User: The target is a putative endonuclease from Bacillaceae, and the binder is a nanobody; both chains are numbered sequentially.
Target: MKDAKHYVYMLQCGDGTFYIGYTPDIERRLTMHEKGKGAKYTRGRGPFRLVYKKAFSTKKEAMQAEYMMKKMGRKEKKALVDGNI
Starting nanobody: QVQLVESGGGSVQPGGSLRLSCVVSGYTFSILLAGWFRQVPGKGLEWVSGIGARGSYTYYADSVKGRFTISQDNAKNTVYLQMNSLKPEDTAMYYCAAIILDYSTDILKVYWGKGTQVTVSS

Computed backbone of the complex, before any changes:
Amino acid sequence: MKDAKHYVYMLQCGDGTFYIGYTPDIERRLTMHEKGKGAKYTRGRGPFRLVYKKAFSTKKEAMQAEYMMKKMGRKEKKALVDGNI
Amino acid sequence: QVQLVESGGGSVQPGGSLRLSCVVSGYTFSILLAGWFRQVPGKGLEWVSGIGARGSYTYYADSVKGRFTISQDNAKNTVYLQMNSLKPEDTAMYYCAAIILDYSTDILKVYWGKGTQVTVSS
Repeated sequence: MKDAKHYVYMLQCGDGTFYIGYTPDIERRLTMHEKGKGAKYTRGRGPFRLVYKKAFSTKKEAMQAEYMMKKMGRKEKKALVDGNI
Repeated sequence: QVQLVESGGGSVQPGGSLRLSCVVSGYTFSILLAGWFRQVPGKGLEWVSGIGARGSYTYYADSVKGRFTISQDNAKNTVYLQMNSLKPEDTAMYYCAAIILDYSTDILKVYWGKGTQVTVSS
């Protein structure tokens, strides 16, 4: 249980916009988005495509990384996805 | 192990310039994203700027756009923050941070420097 991974992920929404979030359980989180229960931003914007996922060892680090990544504009987010890094 | 060491802080008059450096040292690392943060005593940590792997993209907080420029020298493993047209409200402890990939586990870690002080006052 202490070895559980912490994910920062990015979805491409049906309208082409990007959403960045945090979750300890990527599969469950994706299911919630598909059912319209994921986040206020993503409600009604399906279908969703998982385009980026990276694991961190602690929640604190994942939240710090999410904060840094959420500051990116669309162009920077696309560059991250296209670079596959 | 990876270490980040900031330098280049100091005291300057309003309108002045400073260049901060963040040297990333260690063996066998890949930087996903690096950036600068700042903190005024008694206030929360504020994000300032970020730069992607190998300088692929840069982005800035609105409060510093047009005045600050983040850059990277891959040969020296150094991230820079050029700060121009400095204002008293830019006074803070500045921290470098980086998201580093551990290739063996595909797990990322966040490393922080210890900070460098910037003081803008007449």
Every structure and every binding outcome discussed here is computed, not measured.

Trial 1 puts arginine in place of Asp102 and histidine in place of Leu108, both in CDR3. Is this variant a stronger or weaker binder than the running best, which for now is the start?

Expert: Weaker, by prediction, so the start remains the running best. Leu108 lies against the target's Lys54 and Phe56 and pairs backbone to backbone with Ala55; Asp102 has no steady contact. The variant's placement is too uncertain to read new contacts. Histidine is more polar than leucine, which may suit Phe56 less, but the two mutations aren't separated.

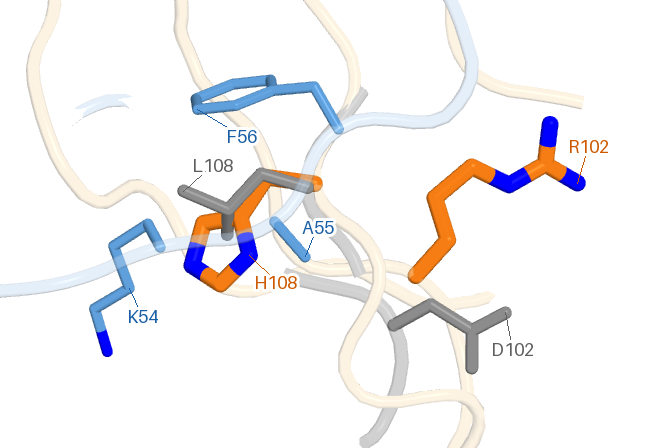
Histidine in place of Leu108 and arginine in place of Asp102, near target Lys54, Ala55 and Phe56 (old side chains gray, new ones orange, target residues blue). Dashes in these pictures mark polar contacts in a single prediction; a bond that most other predictions lack is treated as absent in the text.

User: Trial 2 has alanine in place of Leu33 (CDR1), glycine in place of Tyr57 (CDR2) and glutamate in place of Ile107 (CDR3). How does that change affinity for the target?

Expert: It probably lowers it, and by a lot; nothing is carried forward. In the running best, Leu33 rests on the target's Met68, Tyr57 on Met72, Glu76 and Ala79, and Ile107 on Ala55, Phe56 and Ser57. No trustworthy new contacts emerge. Putting glutamate's charge against Phe56 is a plausible cost, though any of the three could be to blame.

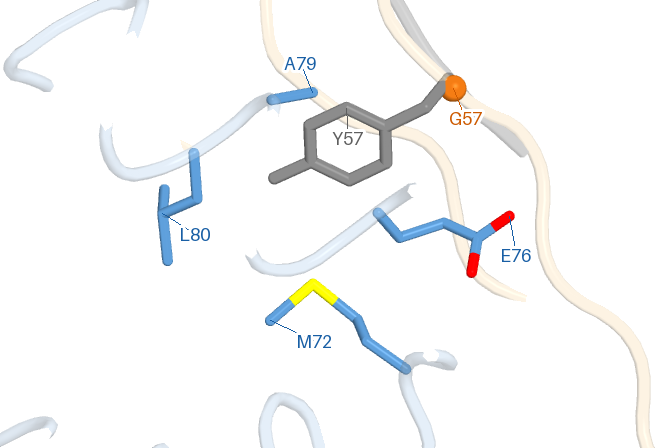
Glycine in place of Tyr57, laid onto the earlier design's pose, with target Met72, Glu76, Ala79 and Leu80.

User: Trial 3 combines asparagine in place of Tyr57 (CDR2) with threonine in place of Ile99 and tryptophan in place of Leu108 (both CDR3). I need a binder at least as good as the running best. Does this clear that bar?

Expert: No, it is predicted to fall far short, and the running best stands. Ile99 originally touches the target's Phe56, Ala65 and Met68, a largely hydrophobic patch; Tyr57 and Leu108 make the contacts already described. The variant's own interface can't be modelled reliably. Threonine is more polar than isoleucine, which may hurt on that patch, but the trial doesn't isolate it.

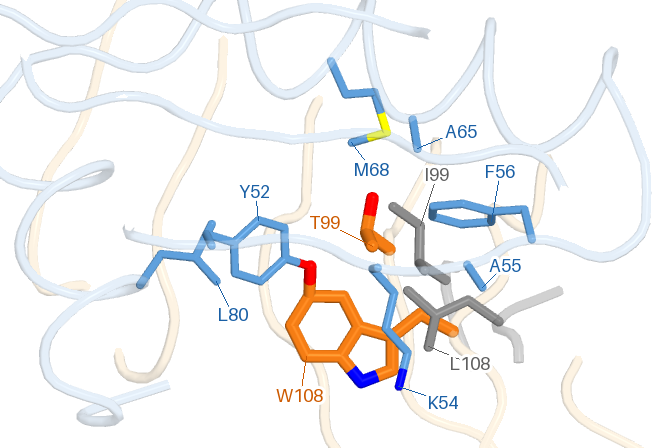
Tryptophan in place of Leu108 and threonine in place of Ile99, with target residues including Lys54, Phe56, Ala65 and Met68.

User: In trial 4, glutamine takes the place of Leu32 (CDR1), serine of Thr105 and glutamate of Leu108 (both CDR3). Pick the right word for this variant's binding: stronger or weaker?

Expert: Weaker, the predictions say, so none of it is kept. Leu32 sits on the target's Ile85, Leu108 on Lys54 and Phe56, while Thr105 has no steady contact. The new contacts remain unresolved. Glutamine and glutamate both put polar groups where leucine met hydrophobic side chains, a likely but unseparated cause.

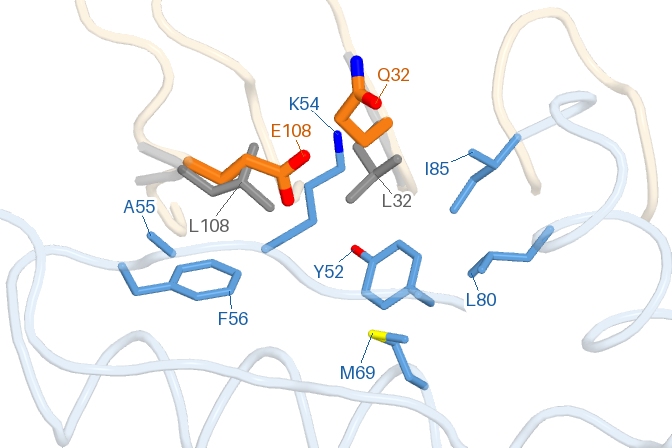
Glutamate in place of Leu108 and glutamine in place of Leu32, with target residues including Lys54, Phe56 and Ile85.

User: Trial 5 places tryptophan in place of Ala34 (CDR1) and isoleucine in place of Tyr59 (CDR2). After these mutations, how well does this binder bind?

Expert: Probably less well than before; the running best is unchanged. Tyr59's side chain hydrogen-bonds to the backbone of the target's Met68 and lies along Lys71, Met72 and Glu76. Ala34 only grazes Met68. The altered interface isn't predicted clearly. Isoleucine can't make a side-chain hydrogen bond, which may matter, but the bulky tryptophan could equally be responsible.

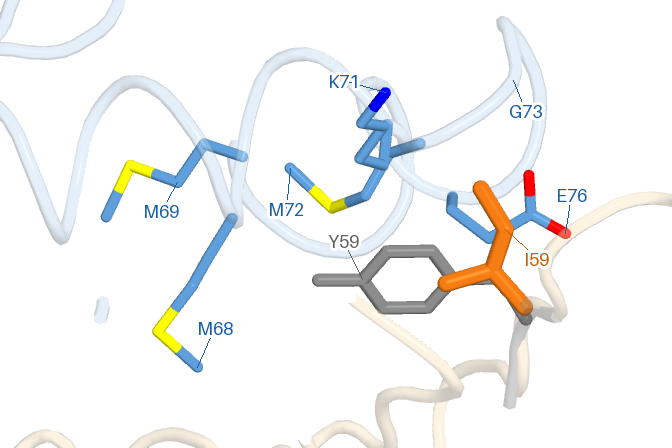
Isoleucine in place of Tyr59, laid onto the earlier design's pose, with target Met68, Lys71, Met72 and Glu76.

User: Trial 6 pairs glutamine in place of Leu32 (CDR1) with serine in place of Tyr57 (CDR2). Is this variant a stronger or weaker binder than the running best?

Expert: Weaker, as predicted, and neither mutation is adopted. Leu32 loses its hydrophobic character beside the target's Ile85, a possible reason. Tyr57 gives up a large side chain that touched Met72, Glu76 and Ala79. With no dependable model of the variant, the two effects can't be told apart.

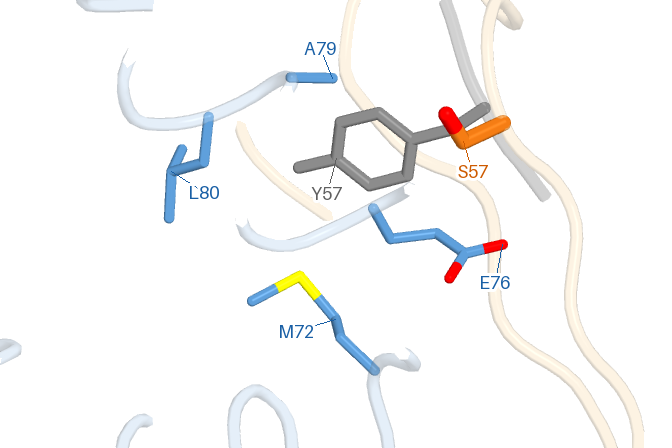
Serine in place of Tyr57, with target Met72, Glu76, Ala79 and Leu80.

User: Trial 7 is all methionine: in place of Tyr59 (CDR2), and of Ile99 and Ile107 (both CDR3). How does that change affinity for the target?

Expert: It probably lowers it sharply, so all three originals stay. Ile99 and Ile107 both touch the target's Phe56, and Tyr59 hydrogen-bonds to Met68's backbone. What replaces these contacts is unclear. Methionine keeps the hydrophobic character but lacks tyrosine's hydroxyl, so losing that hydrogen bond may contribute; the trial can't confirm it.

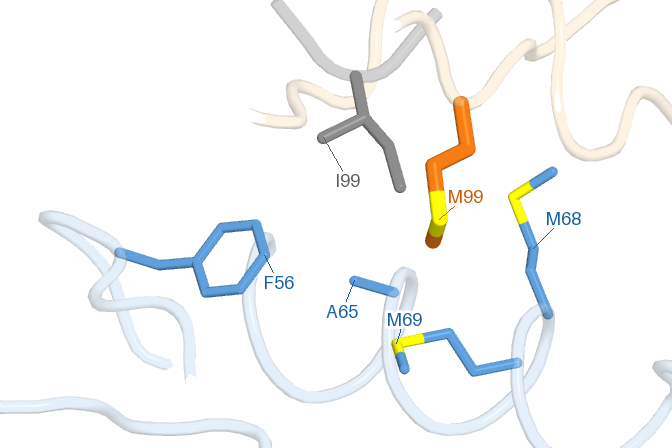
Methionine in place of Ile99, with target Phe56, Ala65, Met68 and Met69.

User: Trial 8 brings threonine in place of Gly55 and serine in place of Thr58 (both CDR2), plus serine in place of Lys109 (CDR3). I need a binder at least as good as the running best. Does it clear that bar?

Expert: Yes, and it is predicted to surpass it, so all three are carried forward. Gly55 touched nothing steadily; Thr55 now meets the target's Ala79, perhaps because it has a side chain to offer. Ser58 still grazes Glu76, and Ser109 still grazes Phe56, Ser57 and Glu61. Tyr59's hydrogen bond to Met68 drops out of this model, so the contacts explain the gain only partly.

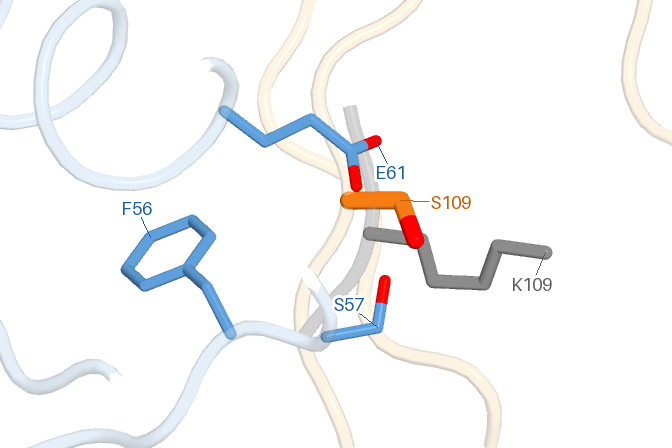
Serine in place of Lys109, with target Phe56, Ser57 and Glu61.

User: Trial 9 is a single mutation, isoleucine in place of Gly52 in CDR2. Pick the right word for its binding: stronger or weaker?

Expert: Stronger, by prediction, and Ile52 joins the running best. Gly52 had no steady contact, whereas Ile52 reaches the target's Met72 and Glu76. The added hydrophobic side chain probably helps against Met72. Tyr59's hydrogen bond to Met68's backbone also returns, although Leu33 and Ile99 let go of Met69. As the only mutation, this one earns the predicted gain.

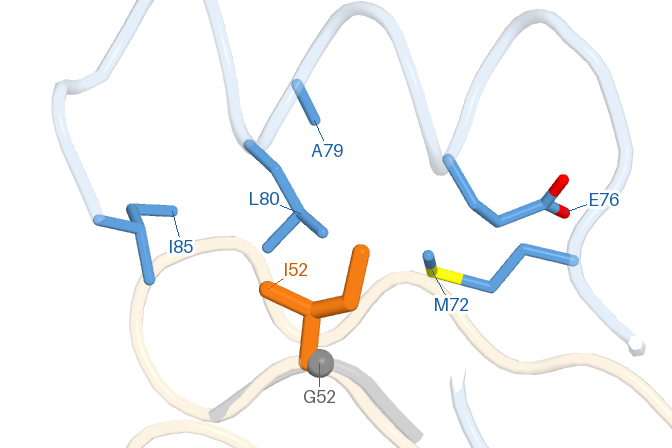
Isoleucine in place of Gly52, with target Met72, Glu76, Ala79, Leu80 and Ile85.

User: Trial 10 is also single: arginine in place of Leu33 in CDR1. After it, how well does this binder bind?

Expert: Probably much less well than before, so Leu33 is retained. It rests on the target's Met68, and the model gives no reliable new position for arginine. A long, charged side chain is likely a poor match for methionine. Here nothing else changes, so the predicted loss belongs to this mutation.

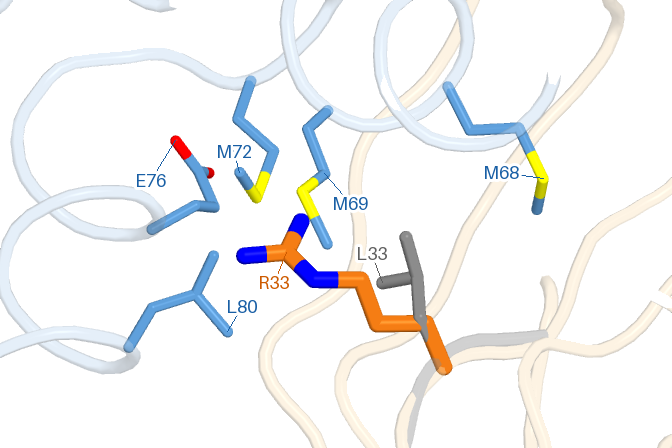
Arginine in place of Leu33, laid onto the earlier design's pose, with target Met68, Met69, Met72 and Glu76.

User: Trial 11 tests tryptophan in place of Arg54, in CDR2. Is this variant a stronger or weaker binder than the running best?

Expert: Neither; it is predicted to be about on par, and Arg54 stays. Arg54's side chain hydrogen-bonds to the backbone of the target's Gly83 and also touches Ile85. Trp54 has no steady contact at all. The contacts don't explain why so little is lost, but Arg54's contribution may be small.

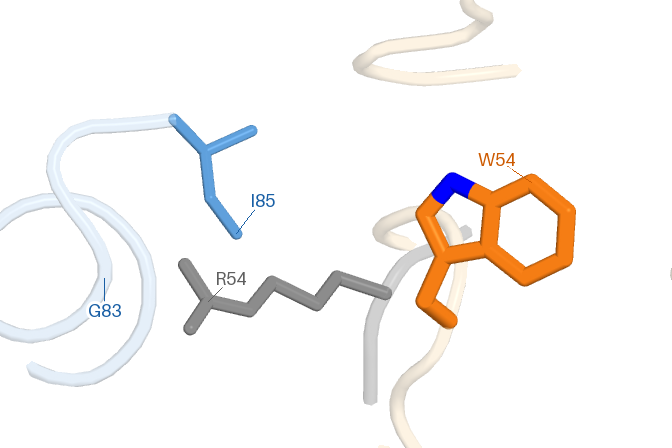
Tryptophan in place of Arg54, with target Gly83 and Ile85.

User: Trial 12 returns to serine in place of Tyr57 (CDR2), now with valine in place of Ile99 (CDR3). How does that change affinity for the target?

Expert: It probably raises it, and both mutations are carried forward. Tyr57 had touched the target's Lys75 and Glu76, while Ser57 only brushes Glu76. Val99 keeps Phe56 but gives up Ala65 and Met68. Meanwhile Leu33 gains Met69 and Met72, perhaps because the smaller side chains leave it more room. Which mutation matters more is unresolved.

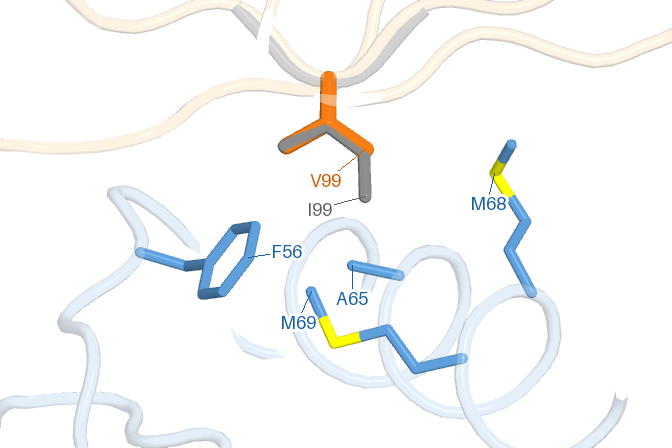
Valine in place of Ile99, with target Phe56, Ala65, Met68 and Met69.

User: Trial 13 has methionine in place of Ser58 and serine in place of Tyr59 (both CDR2), and phenylalanine in place of Leu108 (CDR3). I need a binder at least as good as the running best. Does it clear that bar?

Expert: No, it is predicted to fall short, and nothing is kept. Ser59 hydrogen-bonds to the backbone of the target's Lys71 instead of Met68, and still touches Met72 and Glu76. Phe108 holds Lys54, Phe56 and the backbone pairing with Ala55, but loses the pairing with the target's Ser57. Met58 merely grazes Glu76. Serine's much smaller surface at position 59 may be part of the cost.

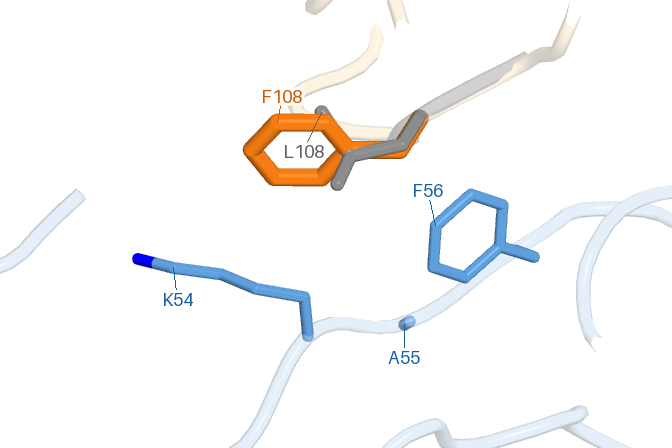
Phenylalanine in place of Leu108, with target Lys54, Ala55 and Phe56.

User: Trial 14 puts serine in place of Gly35 (CDR1), glutamine in place of Arg54 (CDR2) and tyrosine in place of Asp106 (CDR3). Pick the right word for its binding: stronger or weaker?

Expert: Weaker, and by a wide predicted margin, so the running best holds. Gly35 grazes the target's Met68, Asp106 grazes Ala55, and Arg54 bonds to Gly83's backbone. The variant's contacts can't be trusted. Tryptophan at 54 cost little in trial 11, so losing Arg54 alone seems an unlikely explanation; the old contacts don't settle the cause.

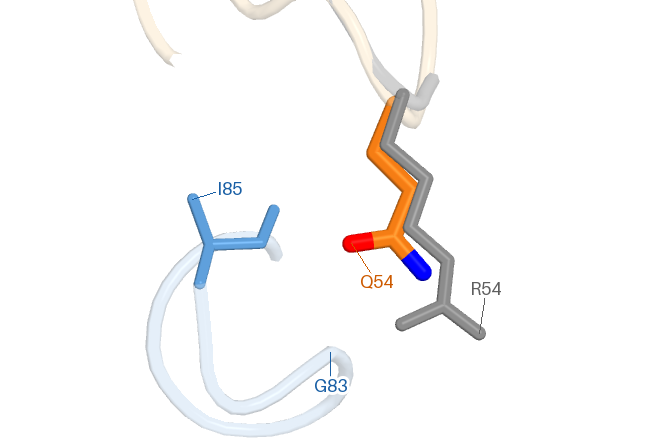
Glutamine in place of Arg54, laid onto the earlier design's pose, with target Gly83 and Ile85.

User: Trial 15 has isoleucine in place of Thr55 (CDR2), with serine in place of both Leu101 and Thr105 (CDR3). After these mutations, how well does this binder bind?

Expert: Probably better than before, and all three are carried forward. Ile55 still only grazes the target's Ala79, and positions 101 and 105 remain without steady contact. Ile107 gains Lys5, while Leu108 loses its backbone pairing with the target's Ser57. Isoleucine's greater hydrophobicity may help near Ala79, but such small changes don't really account for the gain.

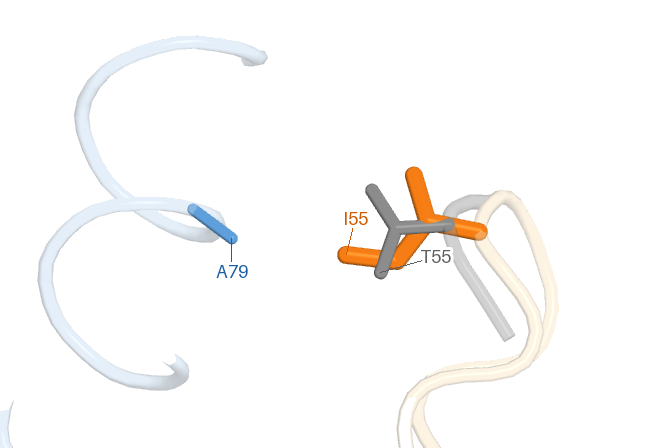
Isoleucine in place of Thr55, with target Ala79.

User: Trial 16 changes three neighbours in CDR2: leucine in place of Ser57, glutamine in place of Ser58 and tryptophan in place of Tyr59. Is this variant a stronger or weaker binder than the running best?

Expert: Weaker, the predictions indicate, so the running best is unchanged. Trp59 keeps the hydrogen bond to Met68's backbone but gives up the target's Glu76, which Leu57 now touches; Gln58 just grazes it. Ile55 gains Ala79 and Ile85, yet Ile52 loses Met72 and Glu76. The bulkier side chains may be crowding Ile52 out.

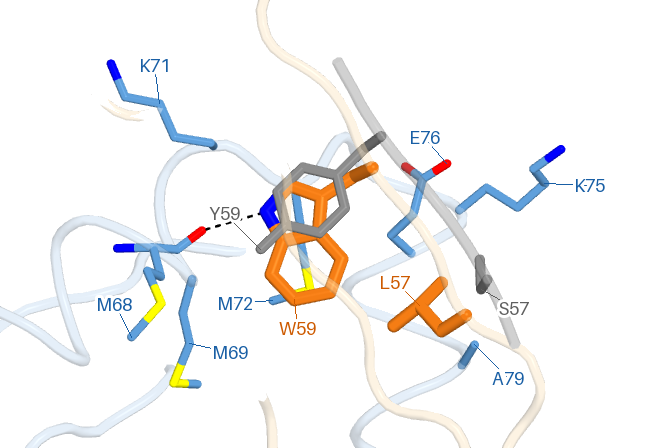
Tryptophan in place of Tyr59 and leucine in place of Ser57, with target residues including Met68, Lys71, Met72 and Glu76.

User: Trial 17 combines glycine in place of Leu33 (CDR1), phenylalanine in place of Tyr59 (CDR2) and threonine in place of Ser109 (CDR3). How does that change affinity for the target?

Expert: It probably lowers it severely, and none of the three is kept. Leu33 now spans the target's Met68, Met69 and Met72, and glycine has no side chain to cover them, a likely cost. Phenylalanine also lacks the hydroxyl of Tyr59, and Ser109 only grazes Phe56 and Glu61. The new interface is unresolved, so the blame stays shared.

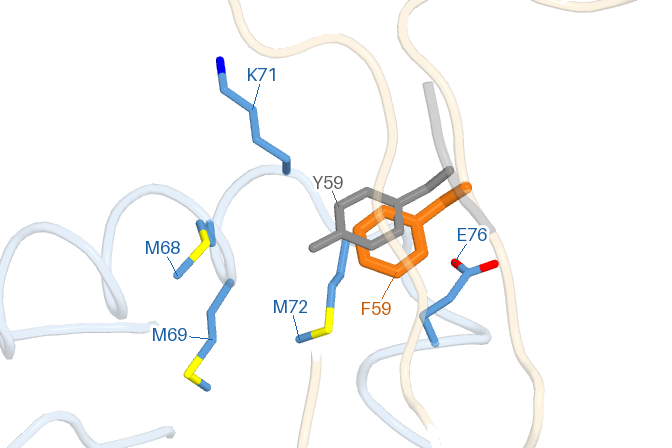
Phenylalanine in place of Tyr59, with target Met68, Met69, Lys71, Met72 and Glu76.

User: Which design is best overall, then?

Expert: The one from trial 15, predicted to bind far better than the start. It carries Ile52, Ile55, Ser57, Ser58, Val99, Ser101, Ser105 and Ser109.
Final nanobody: QVQLVESGGGSVQPGGSLRLSCVVSGYTFSILLAGWFRQVPGKGLEWVSGIIARISSSYYADSVKGRFTISQDNAKNTVYLQMNSLKPEDTAMYYCAAVISDYSSDILSVYWGKGTQVTVSS

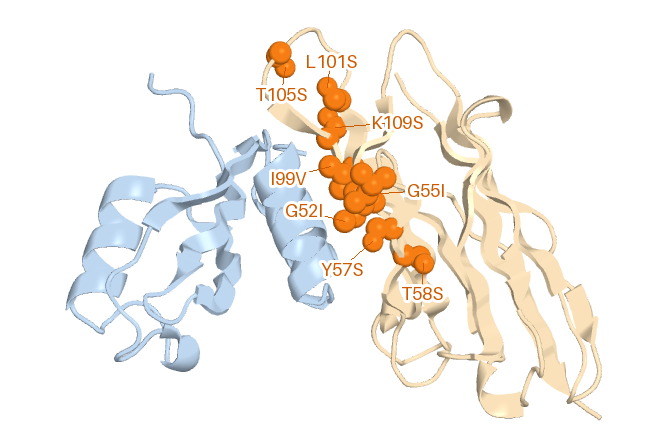
The whole final complex, target pale blue and nanobody pale orange, with side chains that differ from the start as orange spheres.

User: What does this target want from a binder?

Expert: The predictions favor hydrophobic side chains over the target's methionines and Phe56. Leu33 covers Met68, Met69 and Met72: arginine alone there is predicted to be very costly, and alanine and glycine appear only in losing sets. Ile52 is the clearest gain, reaching Met72 and Glu76. Leu32 suits Ile85, with glutamine in two losing sets.

In CDR3, keep Leu108 and Ile107 around Phe56. Histidine, tryptophan, glutamate and phenylalanine at 108, and glutamate and methionine at 107, all lose, though always in company. Valine at 99 sits in a winning pair; threonine and methionine there do not. Val110 and Trp112 contact Glu61 and Gln64 but are never varied.

Tyr59 is worth keeping for its hydrogen bond to Met68's backbone and its broad contact: all five replacements lose, again never alone. That bond isn't sufficient, since tryptophan retains it. Position 57 tolerates a small serine in the later design, and Arg54 looks replaceable by tryptophan. Above all, avoid charge at 33, and be wary of polar groups facing Phe56 or Ile85 and of added bulk beside Ile52.